Designing a minibinder for an actinomycete leucine-rich repeat protein

The surface covered by the binder lay near the N-terminus of the target, a leucine-rich repeat domain-containing protein from Actinomycetes. It comprised a short helix, an exposed beta strand and the loops around them. Such a strand offers backbone hydrogen bonds to a partner lying alongside it, while nearby leucines and aromatic rings offer greasy surface to bury.

Target sequence: MTPLLAAYPGLREFGVRGGNHLAFPSLVHPGLETLVVESGGLGAEVVRGIAGSELPALERIELWLGTDEYGGDSSPADLAPLLSGEGFPALRSLGLCNSVIEDLLAAAVASAPVVARLDRLDLSMGVLTDEGAAALLDGQPLTHLRELDLEHHYLSEAMAERLTAALAPHGVRVVLDDPQEPEDDGDGDVWRYVSTGE

Starting sequence of the 79-residue binder: DSDLVLVFVFNGHRISIDLDELADSYRRWDDDFDRRVLEPRLPVRDGGEEYEIEVRVAVDEEGTRIYVEISFRRLSRAR

The predicted pose of the binder on its target:
Amino acid sequence: MTPLLAAYPGLREFGVRGGNHLAFPSLVHPGLETLVVESGGLGAEVVRGIAGSELPALERIELWLGTDEYGGDSSPADLAPLLSGEGFPALRSLGLCNSVIEDLLAAAVASAPVVARLDRLDLSMGVLTDEGAAALLDGQPLTHLRELDLEHHYLSEAMAERLTAALAPHGVRVVLDDPQEPEDDGDGDVWRYVSTGE
Amino acid sequence: DSDLVLVFVFNGHRISIDLDELADSYRRWDDDFDRRVLEPRLPVRDGGEEYEIEVRVAVDEEGTRIYVEISFRRLSRAR
Repeated sequence: MTPLLAAYPGLREFGVRGGNHLAFPSLVHPGLETLVVESGGLGAEVVRGIAGSELPALERIELWLGTDEYGGDSSPADLAPLLSGEGFPALRSLGLCNSVIEDLLAAAVASAPVVARLDRLDLSMGVLTDEGAAALLDGQPLTHLRELDLEHHYLSEAMAERLTAALAPHGVRVVLDDPQEPEDDGDGDVWRYVSTGE
Repeated sequence: DSDLVLVFVFNGHRISIDLDELADSYRRWDDDFDRRVLEPRLPVRDGGEEYEIEVRVAVDEEGTRIYVEISFRRLSRAR
């Protein structure tokens, strides 16, 4: 990852999908505008490397964080530099997707300084429940967003209506497609699944 | 030009792919830009299982957009 980005300073978009053992040491890249990193389990060290980078031109970042089963052991603390927005002055689109900890990410985002600069927030494809959605609504205003993407979620109909009522009158496109139902395996446990396992 | 090297680590194995040396076939990644598809297949061993790593790389003509897809395919006889 790092040698490629350093050797290619004219790069504007970089995406990688797959791989449980990616390495992403922190870097400075003057022109990168889009970063997409998709994994079935994005490790905390990778997340910290990305969050600690200085990407002054970055407009869009999308991280598919996955599950601990595939090595995804990151937490909201690992994202703190990204959520502060320092090192990312041009960021307008933030995606923290496909996560087993989507409710925790929603709670962290609800007070994150970077959100004031965004026009798009994406917490899709994970296991978001009413708890995470309530944290979003109880946090900072999101009425400046152009889009809030919550596709693939475990929200109640009442919470989905509450989100829409709070945001749609301000012109925010709230994506609530593909509602999920938890699985009950008959022994009292309830299971929720991210959209993509690997 | 050997400036385009993809380096990743799979279960303690460092894998380096020089993208310039894999210039035998090129295609657009999607309808938005040109891409080059490179499909090296690399056997690796993880926890008693054997896998084949497939790496697909899309690069536009100007080299301003790079997308990489890494997939694992379990070998049917691996253990």

All structures and binding effects described here were computed estimates, and confirming them would take experiments.

At the start, the binder's stretch from Thr64 to Ile70 paired, backbone to backbone, with target Arg12, Glu13, Gly15 and Arg17. Binder Ile66 nestled against target Leu4, Leu11 and Phe14, binder Tyr67 hydrogen-bonded to target Glu13, and binder Glu69 formed a salt bridge with target Arg17. Each step applied mutations to the binder and was compared with the reference, the best design up to that point.

The first step changed Val5 to Ile, Arg65 to Tyr and Ile66 to Phe, and was predicted to impair binding. Binder Val5 had only grazed target Leu4, whereas Arg65 and Ile66, on the pairing strand, had rested against target Glu13 and the hydrophobic patch, respectively. The variant could not be placed reliably on the target. Losing a positive charge beside a glutamate, or crowding the patch with a rigid ring, might have been responsible.

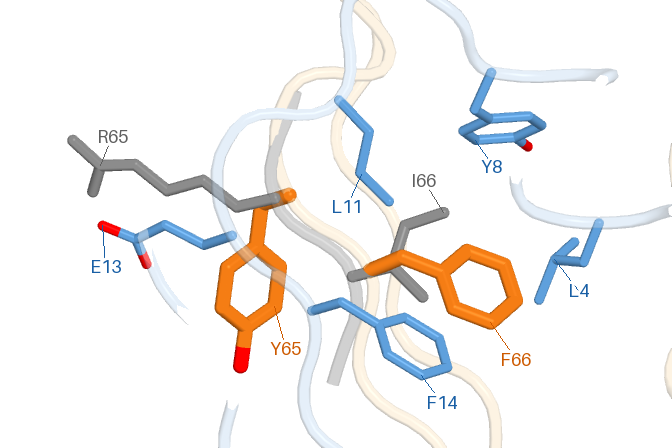
Binder Ile66 to Phe and Arg65 to Tyr near target Leu4, Tyr8, Leu11, Glu13 and Phe14, with old side chains in gray, new ones in orange and target residues in blue. Throughout, dashed lines are the polar contacts of just the one model drawn; the text follows the consensus of the predictions, so the two can differ.

With Ser16 to Arg, predicted binding was essentially unchanged. Neither side chain at this binder strand position held a steady contact with the target, so the added charge had no evident partner. Binder Leu6 picked up a contact with target Leu4, but the starting design remained the reference.

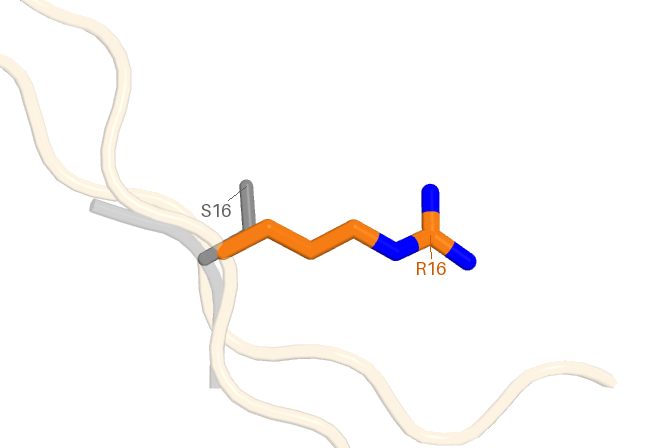
Binder Ser16 to Arg, with no target residue close enough to be drawn.

Val9 to Asn also left predicted binding about the same. The valine, in the binder's first strand, had brushed target His21 and Leu22, and the asparagine hydrogen-bonded to His21 through its backbone. Such a bond needs no particular side chain, which may be why the polar group added little. The mutation was not kept.

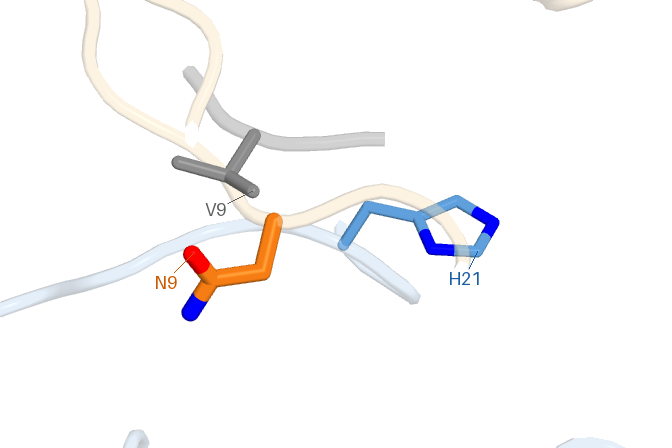
Binder Val9 to Asn beside target His21.

The next step combined Ile66 to Met, Ile70 to Tyr and Phe72 to Leu, with no clear change in predicted binding. All belonged to the binder's pairing strand, where Ile66 had met the hydrophobic patch, Ile70 had bonded to the backbone of target Arg17 and Phe72 had leaned on target Gly19. The variant's position on the target was uncertain, so the tie said little about any of them, and the reference stayed.

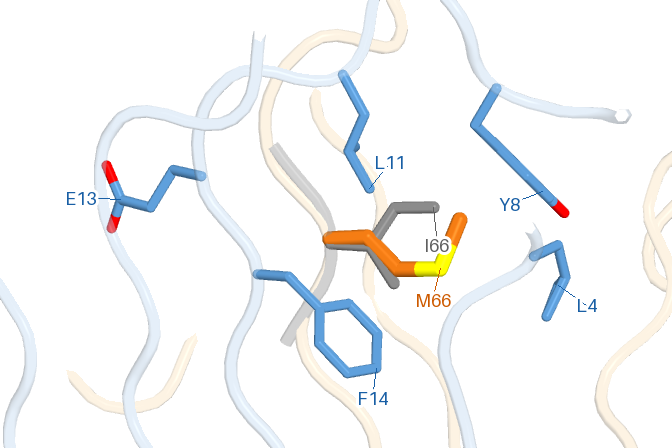
Binder Ile66 to Met among target Leu4, Tyr8, Leu11, Glu13 and Phe14.

Val5 to Ile, Phe8 to Leu and Gly63 to Ala together gave a predicted gain. In the binder's first strand, Ile5 traded a faint touch on target Leu4 for a hydrogen bond from its backbone to target Tyr8, and Leu8 reached target Met1, where the phenylalanine had made no lasting contact. Binder loop residue 63 stayed marginal, beside target Leu11. The first strand may have settled more closely onto the target, although no single mutation could be credited. This design became the reference.

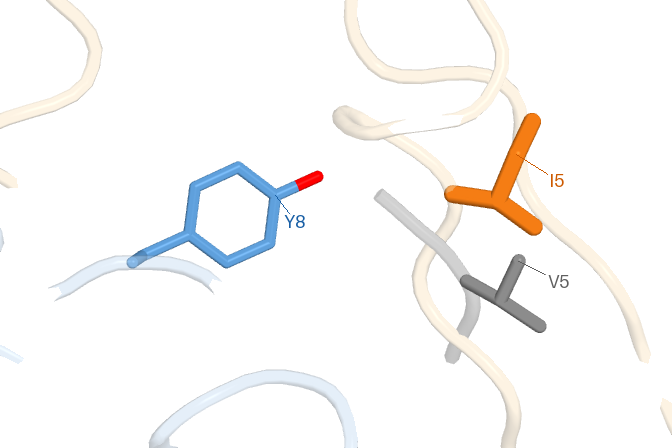
Binder Val5 to Ile beside target Tyr8.

Changing Leu4 to Ala made little difference to predicted binding. Both residues in this binder loop lay against target Tyr8, suggesting that a long side chain was unnecessary. The binder shifted, giving up the Ile5 bond to target Tyr8 and the Leu8 contact with target Met1, while Ile5 and Val9 paired with the backbones of target Leu4 and His21. The exchange appeared even, and the mutation was dropped.

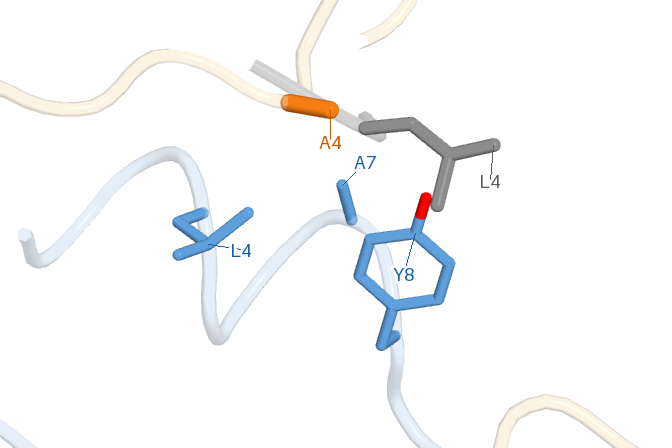
Binder Leu4 to Ala near target Leu4, Ala7 and Tyr8, with the old binder overlaid on the new pose.

Glu39 to Arg with Arg56 to Asp was predicted to impair binding. Neither binder site, one in a loop and one in a strand, steadily touched the target before or after. The binder moved, again losing its links from Ile5 and Leu8 to target Tyr8 and Met1 and gaining others. These contacts did not explain the loss; the charge reversals may have disturbed the binder's own fold.

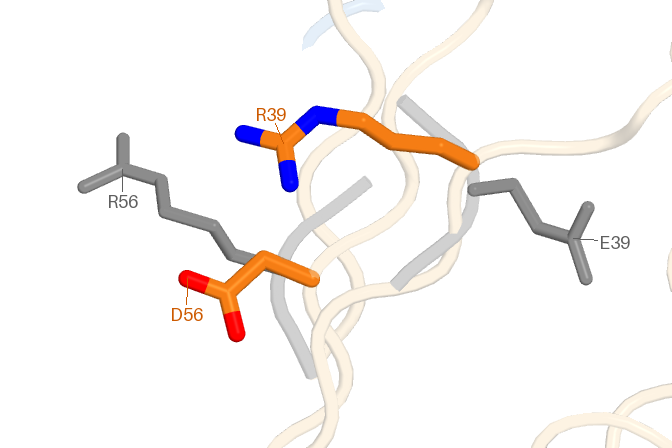
Binder Glu39 to Arg and Arg56 to Asp, with no target residue near enough to show.

After Val9 to Gln, Tyr67 to His and Glu69 to Trp, predicted binding was reduced. Binder Val9 had only skimmed target His21, but Tyr67 had covered target Gly15 and hydrogen-bonded to Glu13, and Glu69 had lain against target Arg17. No dependable complex emerged. A shorter ring at 67 and the removal of an acid beside the arginine were plausible causes, and the reference was retained.

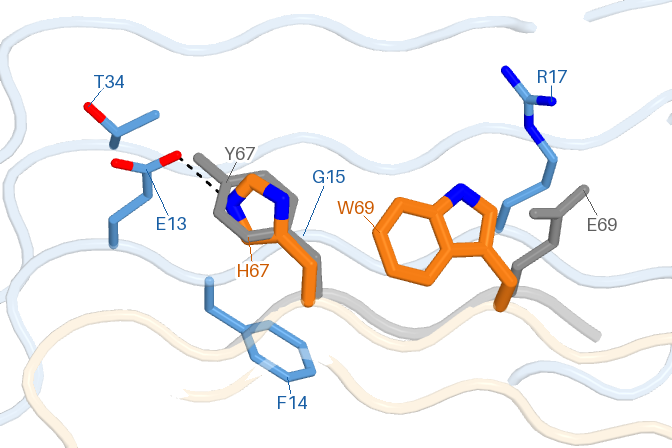
Binder Tyr67 to His and Glu69 to Trp near target Glu13, Phe14, Gly15, Arg17 and Thr34.

Trp29 to Arg, Ala63 to Met and Thr64 to Phe brought a large predicted loss. Binder Trp29 had spread across target Gly15, Val16, Arg17 and Glu38. In the loop leading into the pairing strand, Ala63 had been near target Leu11 and Thr64 had bonded to the backbone of target Arg12 and Glu13. The variant had no trustworthy placement. Arginine could have been repelled by target Arg17, or the bulkier loop could have obstructed the pairing.

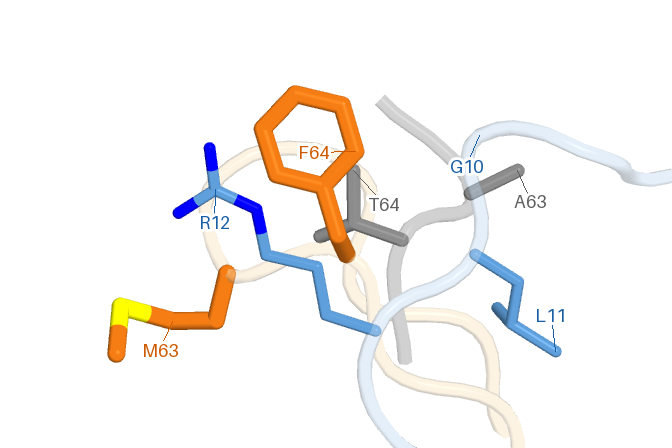
Binder Thr64 to Phe and Ala63 to Met beside target Gly10, Leu11 and Arg12.

Another step introduced Leu19 to Val, Tyr67 to Trp and Glu69 to Leu, and predicted binding was reduced. Binder Leu19, in a loop, had no steady target contact. Tryptophan lacked the hydroxyl that tyrosine could offer target Glu13, and leucine offered target Arg17 no countercharge. These remained only possible reasons, since the binding geometry was unresolved.

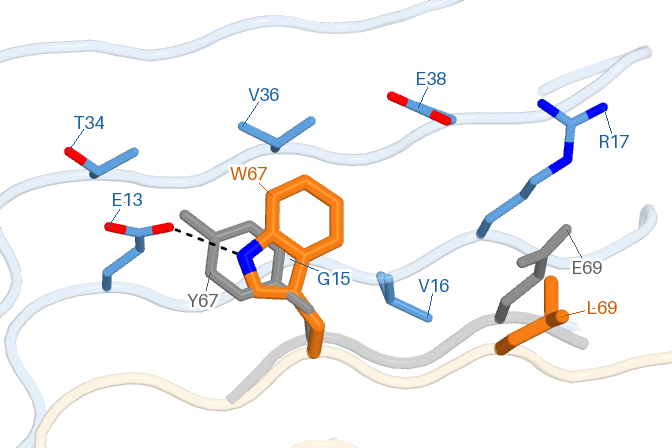
Binder Tyr67 to Trp and Glu69 to Leu near target Glu13, Gly15, Val16, Arg17, Thr34, Val36 and Glu38.

The combination of Val9 to Ile, Val68 to Arg and Glu69 to Arg was predicted to impair binding greatly. Binder Val9 had been peripheral, near target His21, while Val68 had paired with the backbone of target Gly15 and Arg17, and Glu69 had met Arg17. No convincing arrangement was found for the variant. Placing positive charges so near the target's arginine probably disfavored the pairing, and the reference held.

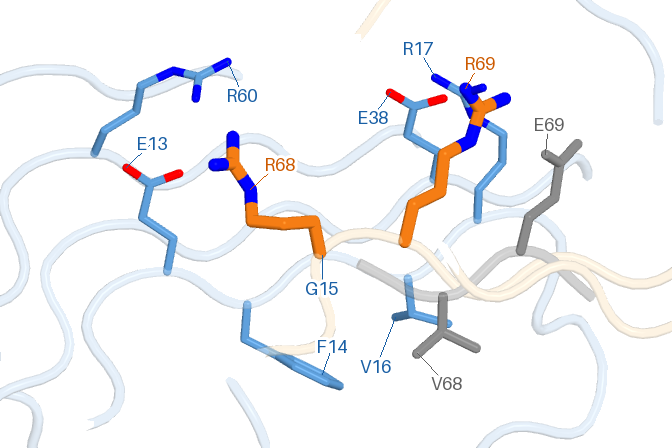
Binder Val68 to Arg and Glu69 to Arg, overlaid on the earlier design's pose, near target Glu13 through Arg17, Glu38 and Arg60.

Leu4 to Pro, Ile66 to Met and Phe72 to Val were together predicted to improve binding. Binder Pro4 kept the contact with target Tyr8 and added Ala7. In the reference, Ile66 had reached target Leu11 and Phe14; the longer, more flexible methionine also reached target Leu4 and Tyr8. Val72, like the phenylalanine, sat against target His21. The binder shifted, bringing its Ser2 onto target Ala6 and Ala7 and its Leu6 onto target Leu22, while releasing the Ile5 bond to Tyr8 and the Leu8 contact with Met1. Fuller coverage of the hydrophobic patch was a likely benefit, but Met66 had also appeared in an earlier tie and was never tested alone. All three were carried forward.

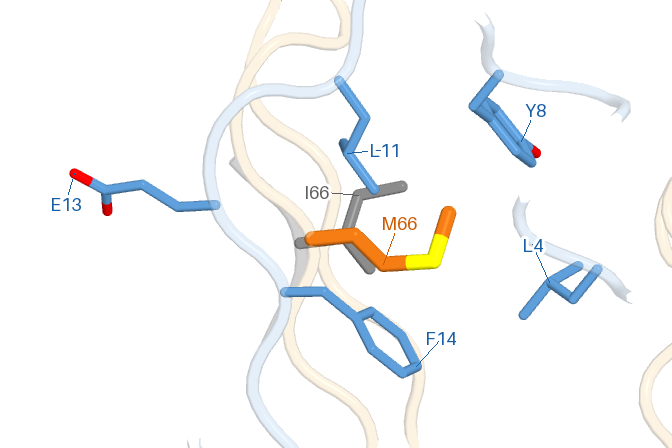
Binder Ile66 to Met with target Leu4, Tyr8, Leu11, Glu13 and Phe14.

Ser2 to Pro produced a predicted gain on its own. The serine, in the binder's N-terminal loop, had touched target Ala6 and Ala7, whereas the proline met only Ala6, and binder Phe10 eased away from target His21. Added contact therefore did not explain the gain. Proline may have stiffened the loop, lowering the cost of ordering it against the helix. This variant became the reference.

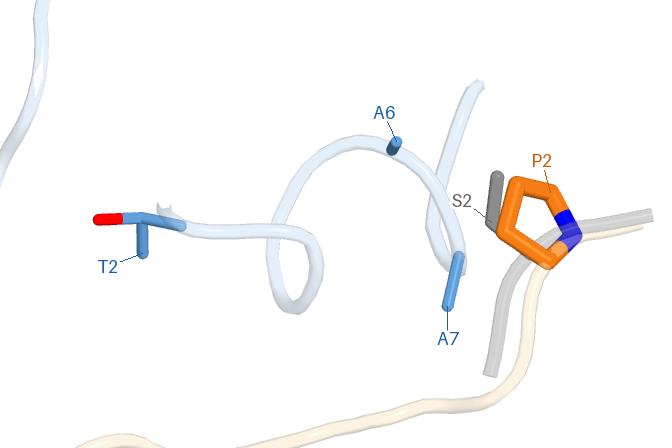
Binder Ser2 to Pro near target Thr2, Ala6 and Ala7.

With Leu8 to Ser, Arg14 to Glu and Glu69 to Trp, predicted binding was sharply reduced. Binder Ser8 turned a glancing contact with target His21 into a hydrogen bond to its backbone, Glu14 lost the arginine's faint touch on target Ala23, and Trp69 lay more fully against target Arg17 than the glutamate had. However, binder Pro2 and Pro4 came away from target Ala6, Ala7 and Tyr8. New contacts, here and elsewhere, apparently failed to compensate, and the variant was set aside.

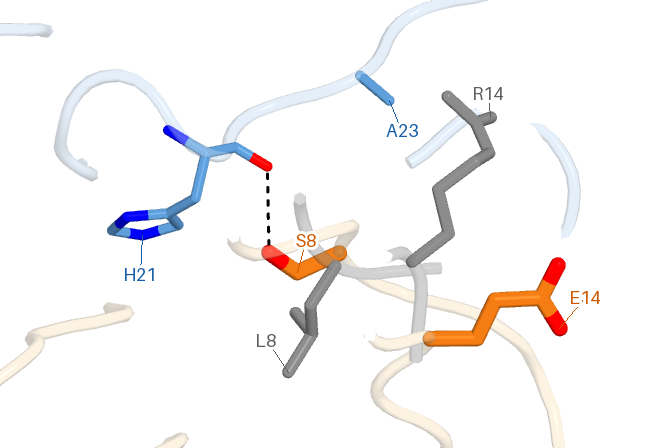
Binder Leu8 to Ser and Arg14 to Glu near target His21 and Ala23.

Asp3 to Glu with Phe33 to Leu was predicted to improve binding. Both were in binder loops. Residue 3 went from grazing target Pro3 and Ala7 to grazing Thr2 and Ala7, and residue 33 had no stable target contact in either form. Elsewhere, binder Pro2 gained target Ala7 and binder Tyr67 gained target Arg17, so the benefit was probably indirect. The pair joined the reference.

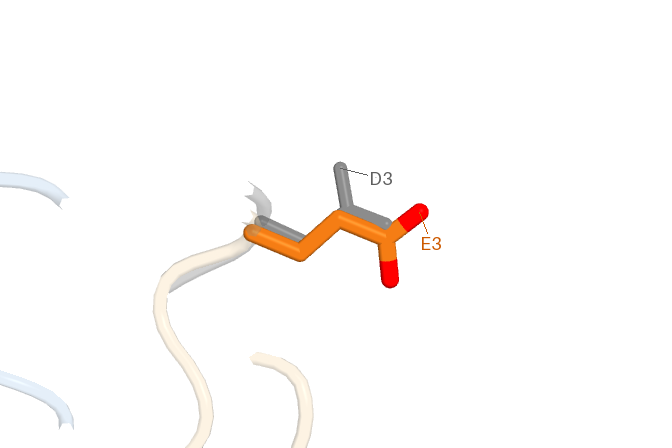
Binder Asp3 to Glu, with no target residue within drawing distance.

Phe10 to Val, Ile15 to Val and Arg79 to Asn led to a large predicted loss. Binder residue 10 only brushed target His21 either way, and strand residue 15 and terminal residue 79 never held the target. Although binder Val68 gained target Val16, binder Pro4, Ile5 and Leu6 lost their links to target Ala7, Leu4 and Leu22, respectively. The smaller strand residues may have supported that region less well.

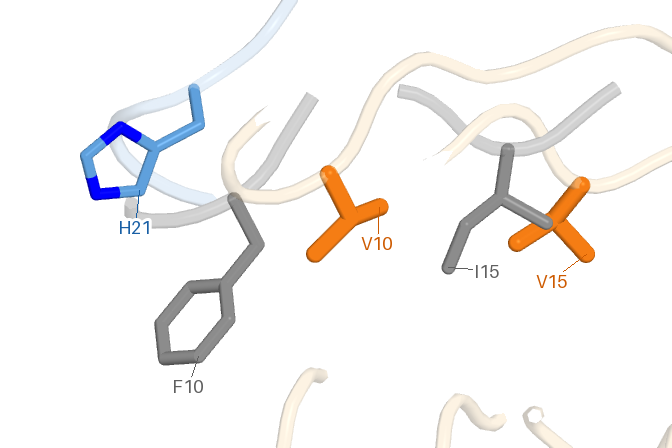
Binder Phe10 to Val and Ile15 to Val, shown with target His21.

Phe10 to Val alone was predicted to impair binding severely, so it could have accounted for the preceding loss. The valine lost the faint contact with target His21. Binder Tyr67 exchanged its contact with target Arg17 for a hydrogen bond to Glu13, and binder Leu19 met target Leu4. Such modest changes did not explain the result, suggesting that the ring helped shape the binder itself. Phe10 was kept.

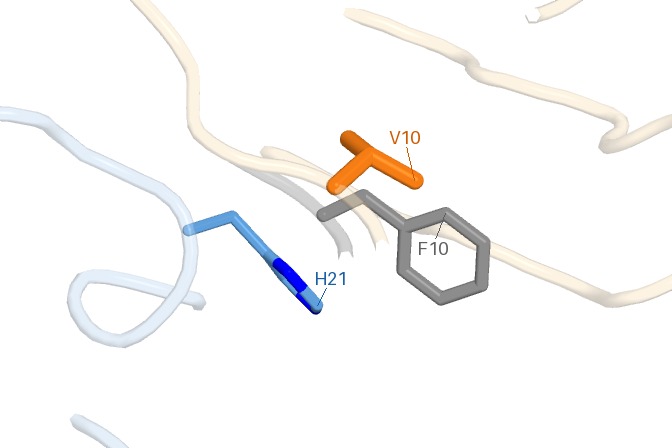
Binder Phe10 to Val near target His21.

The best design overall was the one completed by Asp3 to Glu and Phe33 to Leu. It also carried Pro2, Pro4, Ile5, Leu8, Ala63, Met66 and Val72. Its predicted binding was greatly improved over the start, and its interface was modelled with confidence.

Final sequence: DPEPILVLVFNGHRISIDLDELADSYRRWDDDLDRRVLEPRLPVRDGGEEYEIEVRVAVDEEATRMYVEISVRRLSRAR

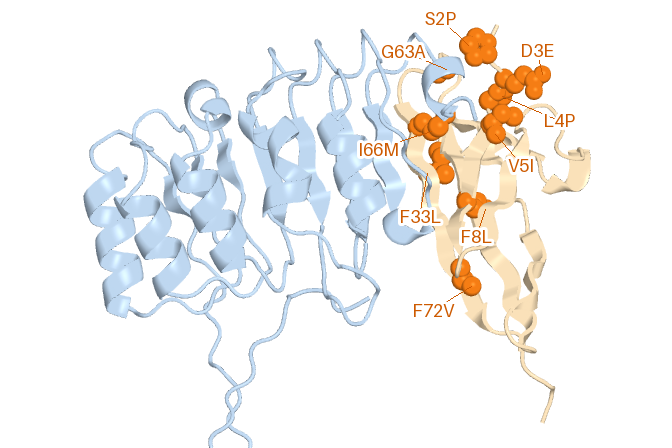
The whole final complex, with the target in pale blue, the binder in pale orange and side chains that differ from the start as orange spheres.

For this target, the predictions favored a binder that paired residues 64 to 70 with the backbone from target Arg12 to Arg17, while its Ile5, Val7 and Val9 bonded to the backbone of target Leu4, Ala23 and His21. They favored a flexible hydrophobic side chain at binder position 66, among target Leu4, Tyr8, Leu11 and Phe14, and compact prolines at 2 and 4 against target Ala6, Ala7 and Tyr8. Aliphatic residues at binder positions 6, 70 and 72 suited target His21 and Leu22. Along the strand, the favored design kept Arg65 by target Glu13, a small hydrophobic Val68 by target Phe14, and Tyr67 and Glu69 by target Arg17.

The clearest thing to avoid was shrinking binder Phe10 to valine, despite its slight contact with the target. The predictions also disfavored variants with bulky residues at binder positions 63 and 64, arginine at 29, 68 or 69, or replacements for Tyr67 or Glu69, although those warnings came only from combined mutations.